Refining a minibinder against a Bacillus sulfurtransferase

The target was a sulfurtransferase from Bacillus, or possibly a single domain of that protein. Its binding site combined a short, largely hydrophobic strand, a helical patch of tyrosines and charged residues, and a mostly polar loop.

Target sequence: MLGILVKRYIPVLNVAYISLEQVRKMESVVVDVRNYTESHSDNTSRIICIPYAYLKRYYHEIPNKPLHLIVHNKVDRNLSVRFLRKKGFHIQSYSLYLDGKKAQKEFK

Starting sequence of the 68-residue minibinder: NPEEEREGMKSFQMFRLRYLAGKKIEEGMSKEEAQEYIKEAKEKVDSGDFSPDEIEEIFDEILKKVLN

Predicted structure:
């Protein structure tokens, strides 16, 4: 088994791409695992920002509810979904980087 | 890449503090009190050239106050 290659490149199952416009209509908790640079003034957002590198230390701060992920690319999607599922989270859906800029605007 | 690691931790911890302070505002903390904690964290982390682990410690100490 090529553990590193499987974790990065074999697509995760049962995680739909959903636009952030549509996620607004859902009850999902939104977790942004990209490196943070954009939204820093929002103190009541549904969006929790924990860069993937810090998930191992800080995943306990994520509410135990169905999650929508904002990721930079498909490799980060695969890594983040696999890690969070190992910790018992339910990951329904994801959006890519450009959708993340829209998400901050749409959830305010 | 030490500079990126330090800035990454600083950015993450500032967001984490704002997020958790926001939760405390929903529970009754005043916006003014929350802003004072955020200001304290920024002043402390900017007062020197701290490592990522030191930055984490700075924010953990302030968050003890926020979450108490």
């Amino acid at each position: 088994m090529l553990g590193i290659l499987v974790k990065r490149y074999i697509p995760v199952l049962n995680v739909a791409y959903i636009s952030l416009e549509q996620v607004r209509k859902m009850e999902s908790v939104v977790v942004d695992v990209r490196n943070y640079t954009e939204s820093h003034s929002d103190n009541t957002s549904r969006i929790i920002c924990i860069p993937y590198a810090y998930l191992k230390r800080y995943y306990h701060e994520i509410p135990n509810k169905p999650l929508h992920l904002i990721v930079h690319n498909k490799v980060d999607r695969n890594l983040s979904v696999r890690f969070l599922r190992k910790k018992g989270f339910h990951i329904q859906s994801y959006s890519l980087y450009l959708d993340g800029k829209k998400a901050q605007k749409e959830f305010k | 890449n030490p500079e990126e690691e330090r800035e990454g931790m600083k950015s993450f911890q500032m967001f984490r503090l704002r997020y958790l302070a926001g939760k405390k505002i929903e529970e009754g903390m005043s916006k003014e009190e929350a802003q004072e904690y955020i200001k304290e964290a920024k002043e402390k982390v900017d007062s020197g050239d701290f490592s990522p682990d030191e930055i984490e410690e700075i924010f953990d100490e302030i968050l003890k106050k926020v979450l108490n």

All the structures and effects described here were predicted by a model, and none was tested in an experiment.

The starting binder engaged the target mainly through its first helix. Binder residues M9, F12, Q13 and R16 gathered around the target's helical patch of Y54, Y58 and E61. Binder F15 and Y19 met the target's strand at I48, while binder E26 reached the target's loop at T44. From the third helix, binder E56 formed a salt bridge with target R57 and a hydrogen bond with target Y58. Each variant added one mutation to the current lead, initially this starting design, and was compared with it.

The first variant, Y19P, ranked far lower. Binder Y19 had rested against target I48, whereas the proline variant could not be placed reliably on the target. Proline removes the aromatic ring and also lacks the backbone NH needed for a helical hydrogen bond, so lost packing, a distorted first helix or both could have been responsible.

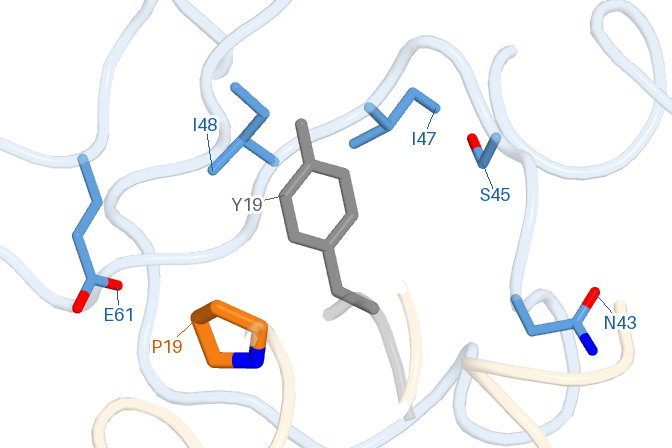
Y19P laid onto the earlier design's pose, with the old side chain in gray, the new one in orange and target residues including S45, I47 and I48 in blue. Dashes in these pictures mark polar contacts in a single prediction; the text follows the consensus of the predictions, so the two can differ.

Q13R was predicted to diminish binding greatly. The binder's glutamine had made a hydrogen bond to target Y58, and with arginine no dependable binding mode emerged. Arginine can donate hydrogen bonds too, but its extra length and positive charge may have been a poor match for that spot.

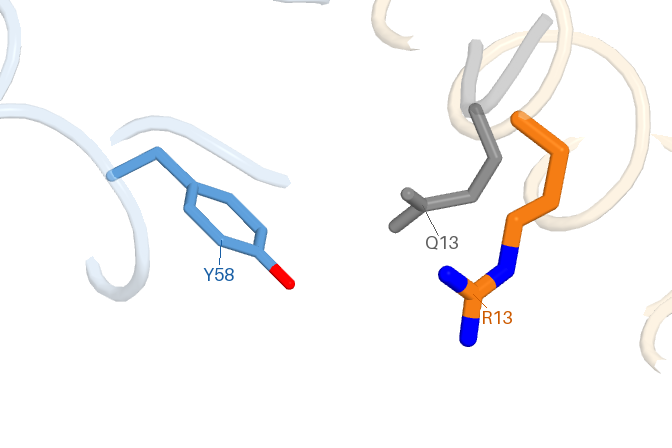
The binder's Q13R mutation beside target Y58.

With Q13L at the same position, computed binding went down sharply, and the complex was again uncertain. Leucine is close to glutamine in size, but its side chain cannot form a hydrogen bond to target Y58. Together, the two variants suggested that this position needed both a polar group and a suitable reach.

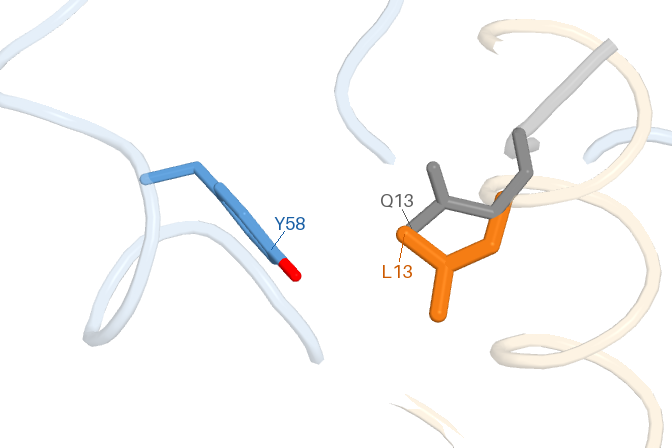
Q13L on the binder, shown with target Y58.

R16L was predicted to be strongly deleterious. Binder R16 had lain against target Y58 and E61 and formed a salt bridge with the latter, using both the long stem and the charged tip that arginine offers. Leucine gave no trustworthy arrangement to inspect, but the loss of that charge pair was a plausible cause.

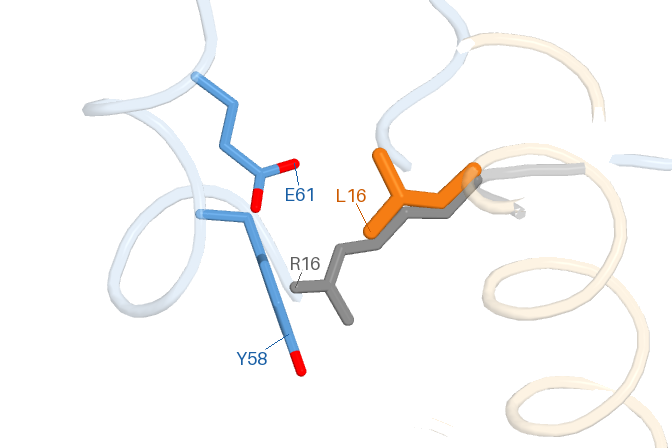
R16L overlaid on the earlier design's pose, with target Y58 and E61.

The F15A variant ranked higher and became the current lead. Binder F15 had packed against target Y36, S39, I48 and C49, while alanine only grazed Y36 and C49. The contacts alone did not explain the gain. Perhaps the ring had crowded the helix against the target, or alanine's strong preference for helices helped. A side chain with many neighbours is not necessarily a useful one.

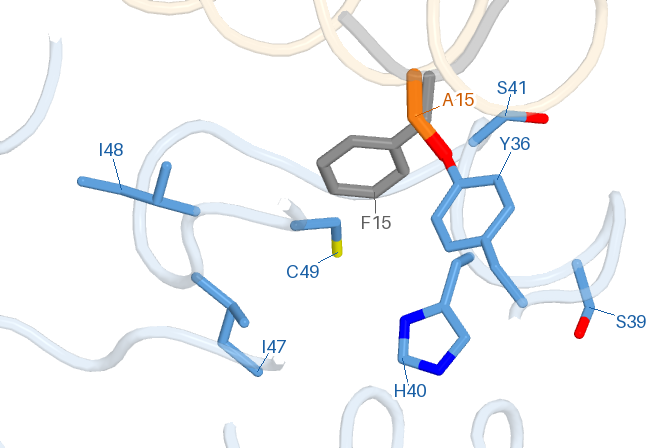
F15A on the binder among target residues including Y36, S39, I48 and C49.

Adding G22A was predicted to boost binding, and the mutation was carried forward with F15A. Glycine at this point in the first helix had made no consistent contact, but the new methyl group nestled against target N43, T44 and S45. Alanine probably filled a small gap beside the loop, and it may also have steadied the helix, since glycine leaves a backbone unusually flexible.

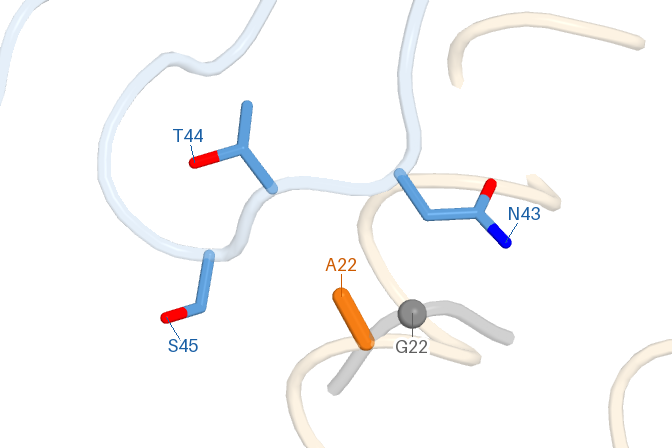
The binder's G22A mutation with target N43, T44 and S45.

F12V sent computed binding steeply down. The ring of binder F12 had sat among target I50, P51, Y54 and Y58, where the strand meets the helical patch, and with valine the binder's placement became unreliable. Valine was probably too short to span this hydrophobic surface, and its branching next to the backbone is also less comfortable in a helix.

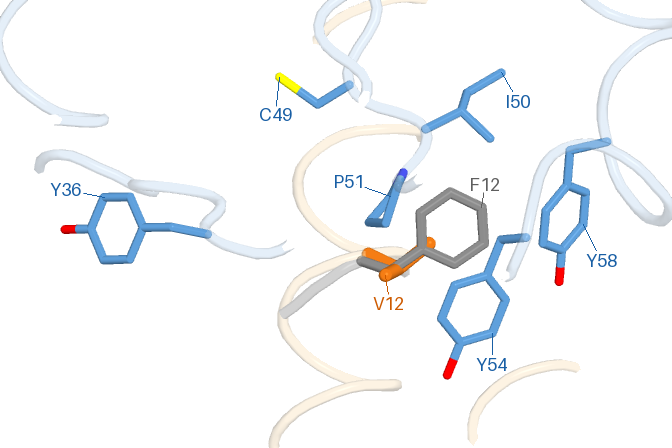
F12V on the binder, with target residues including I50, P51, Y54 and Y58.

The binder mutation L20F was predicted to be beneficial, and it joined F15A and G22A in the current lead. Leucine had only brushed target E61, whereas phenylalanine packed against it. Although glutamate ends in a charge, its methylene groups offer a surface for a ring to lean on, and the larger side chain seemed better able to reach them.

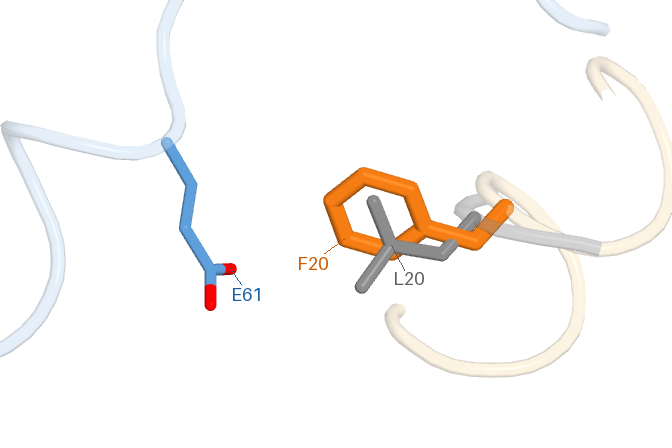
The binder's L20F mutation next to target E61.

Y19I was predicted to diminish binding severely. In the current lead, binder Y19 now touched target S45 and I47 as well as I48, but the isoleucine variant yielded no convincing complex. Hydrophobic character alone appeared insufficient, even opposite two target isoleucines, perhaps because a compact, branched side chain could not cover the same area as tyrosine.

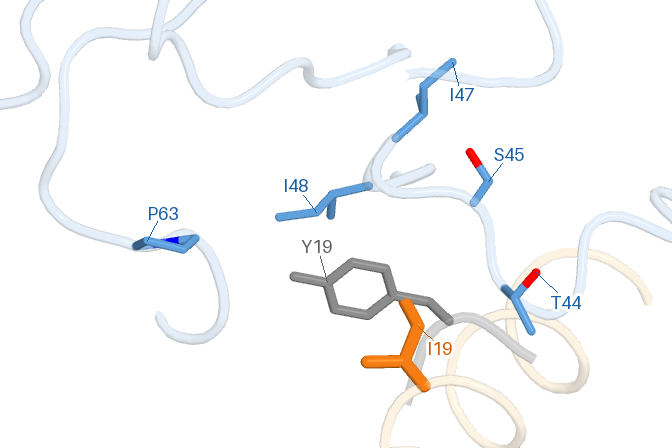
Y19I on the binder, with target T44, S45, I47, I48 and P63.

R18K was predicted to be neutral and was not kept. Binder R18 had made glancing contact with target S41, D42 and N43, and lysine settled against N43. Exchanging one long, positive side chain for another apparently mattered little at this edge of the interface.

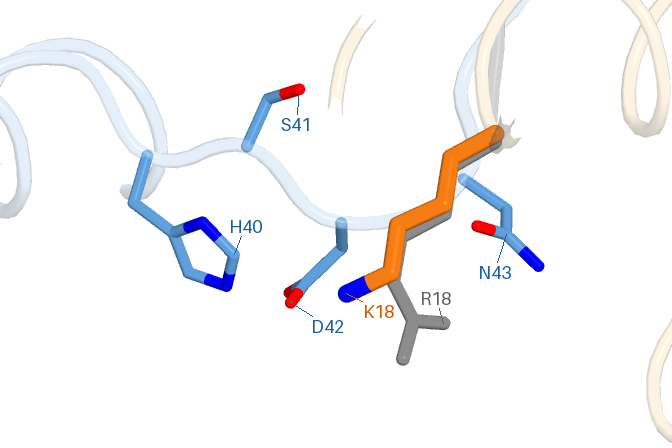
The binder's R18K mutation alongside target H40, S41, D42 and N43.

E26L ranked lower than the current lead, in which binder E26 made a hydrogen bond to target S45. Leucine instead lay against target V23, V30 and I47, and the binder shifted on the target. The new hydrophobic contacts seemingly did not make up for losing the polar link and the earlier alignment.

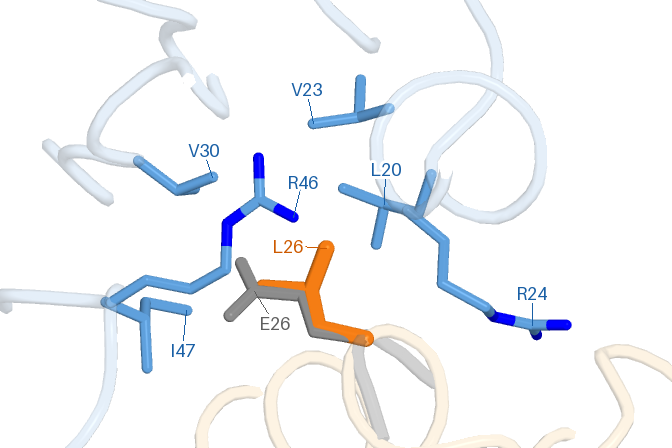
E26L with the old binder laid onto the new pose, near target residues including V23, V30 and I47.

Computed binding stayed about level with R18Y, so the current lead was retained. Tyrosine packed against target H40 and S41, replacing arginine's light contact with target S41, D42 and N43. The position evidently could do without a positive charge, though closer packing on the loop brought no net gain.

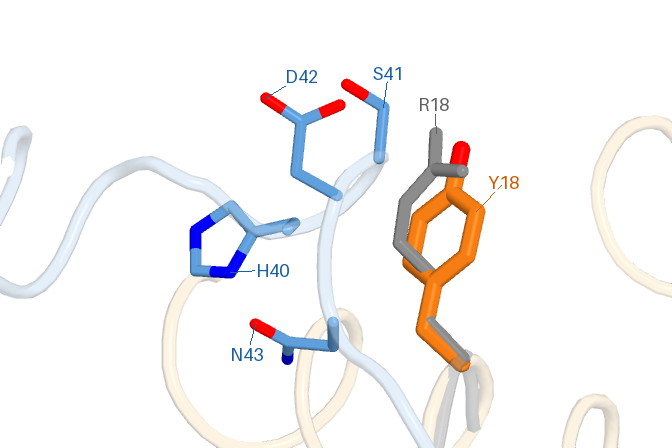
R18Y on the binder, shown with target H40, S41, D42 and N43.

For Y19L, the predicted effect was strongly deleterious. Leucine kept the contact with target I48 but lost those with S45 and I47. Further along the helix, binder A22 no longer packed against target T44 and S45, and binder E26 lost its hydrogen bond to S45. This suggested that the tyrosine helped seat that whole stretch of helix against the loop.

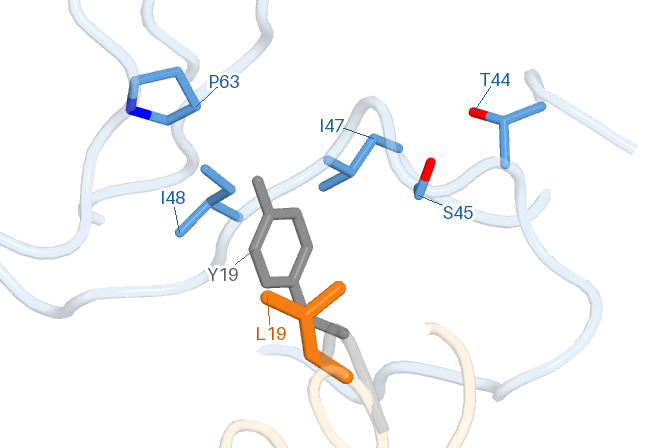
The binder's Y19L mutation among target T44, S45, I47, I48 and P63.

D53P, in the binder's third helix, ranked about the same as the current lead and was not adopted. Aspartate had only skimmed target R57, and proline made no lasting contact, so there was little to lose. The residue probably lay near the beginning of its helix, where proline is much easier to accommodate than in the middle.

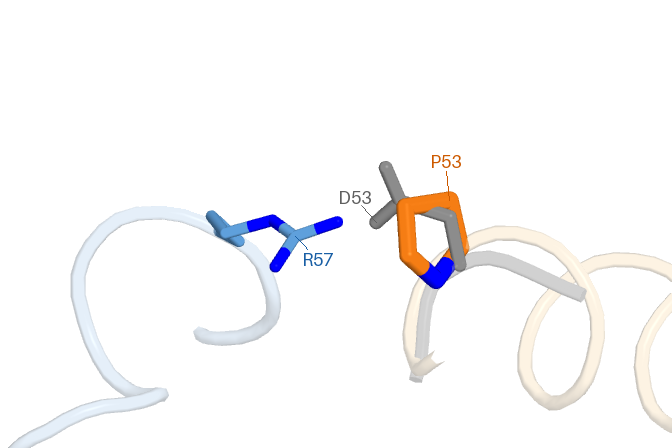
D53P on the binder, with target R57.

R18E was predicted to diminish binding. Arginine's faint contacts with target S41, D42 and N43 gave way to equally faint ones with H40 and N43, while binder F12 gained a contact with target C49. These changes offered no clear explanation. Since lysine and tyrosine had been tolerated, one possibility was repulsion between the new negative charge and nearby acidic residues such as target D42.

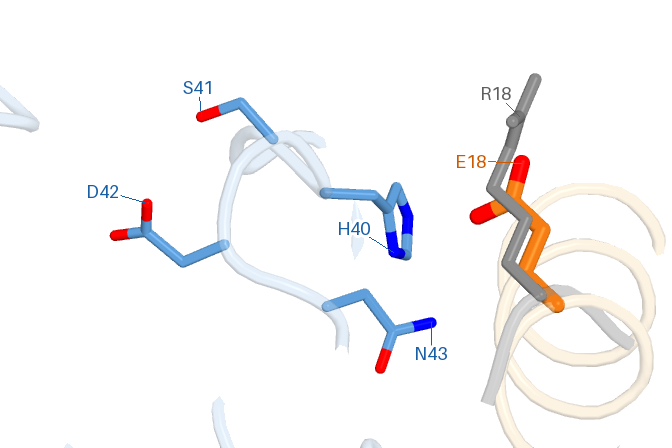
The binder's R18E mutation near target H40, S41, D42 and N43.

With Y19M, computed binding went down by a wide margin. Of the tyrosine's target partners S45, I47 and I48, methionine retained only I48, and binder A22 again lost its packing against target T44 and S45. A flexible chain thus served no better as a replacement than the branched ones, pointing to a need for tyrosine's broad ring, its hydroxyl group or both.

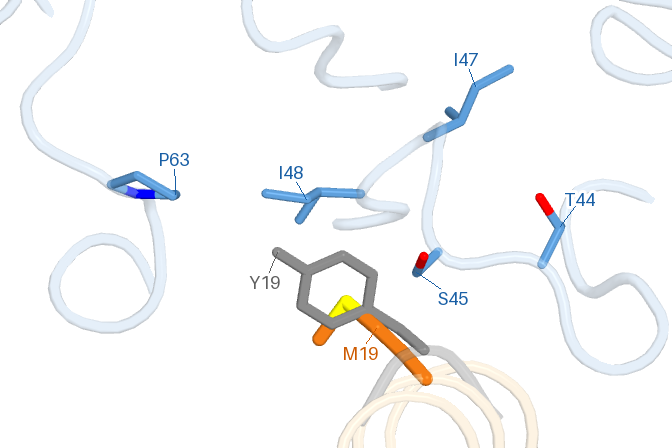
Y19M on the binder beside target T44, S45, I47, I48 and P63.

F20R ranked far lower than the current lead. Binder F20 had leaned on target E61, and although arginine could in principle pair with that glutamate, the variant had no well-defined position on the target. With phenylalanine ahead of leucine and far ahead of arginine, the position appeared to favor nonpolar bulk. Another positive charge one turn from binder R16 may also have been unwelcome.

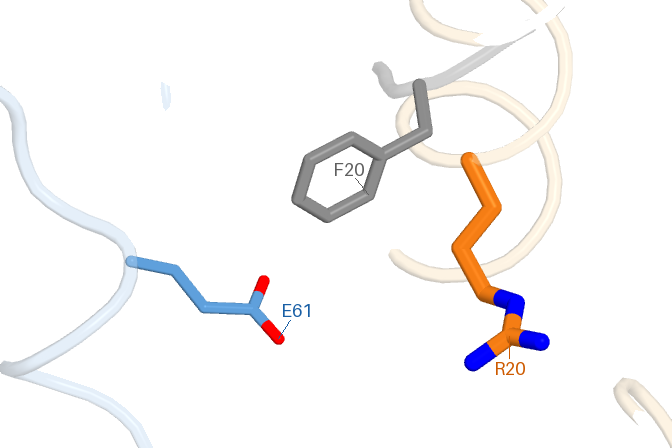
The binder's F20R mutation with target E61.

F12L was predicted to diminish binding substantially. Leucine preserved the phenylalanine's contacts with target P51, Y54 and Y58 but no longer reached I50. Taken with the valine result, this implied that a smaller aliphatic group could not stand in for the aromatic ring, whose flat face suits packing against proline and tyrosine.

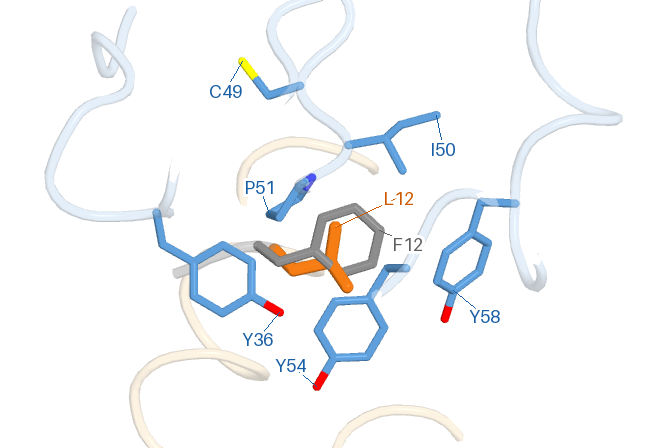
F12L on the binder among target residues including I50, P51, Y54 and Y58.

The best design overall carried F15A, G22A and L20F, all in the first helix. It ranked far higher than the starting design, and its interface was predicted with confidence.

Final sequence: NPEEEREGMKSFQMARLRYFAAKKIEEGMSKEEAQEYIKEAKEKVDSGDFSPDEIEEIFDEILKKVLN

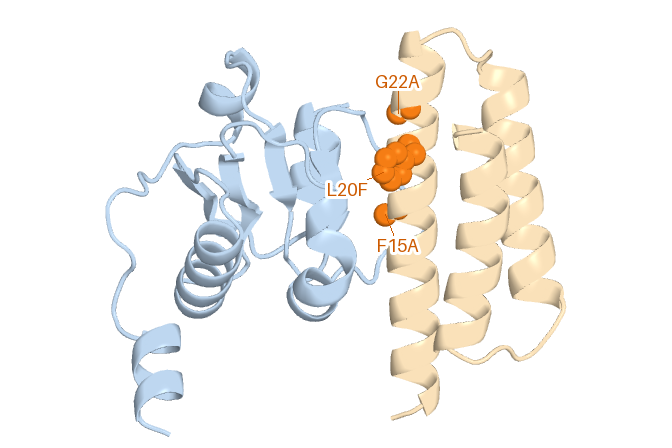
The whole final complex, with the target in pale blue, the binder in pale orange and the side chains that differ from the start as orange spheres.

For this target, the predictions favored a helix anchored by two aromatic residues: binder F12 against target I50, P51, Y54 and Y58, and binder Y19 across target S45, I47 and I48. They also favored keeping specific polar partners, with binder Q13 hydrogen-bonded to target Y58, binder R16 paired with target E61, and binder E26 hydrogen-bonded to target S45. Around these, alanine was preferred to phenylalanine at binder position 15 and to glycine at 22, while position 20 did best with phenylalanine against target E61. Binder M9, S11 and E56 completed the modelled interface but were never varied.

The predictions argued against aliphatic replacements at binder positions 12 and 19, proline at 19, leucine in place of the polar partners, arginine at 13 or 20, and glutamate at 18. The room for variation lay at the rim, where binder position 18 accepted lysine or tyrosine and position 53 accepted proline with little change in computed binding.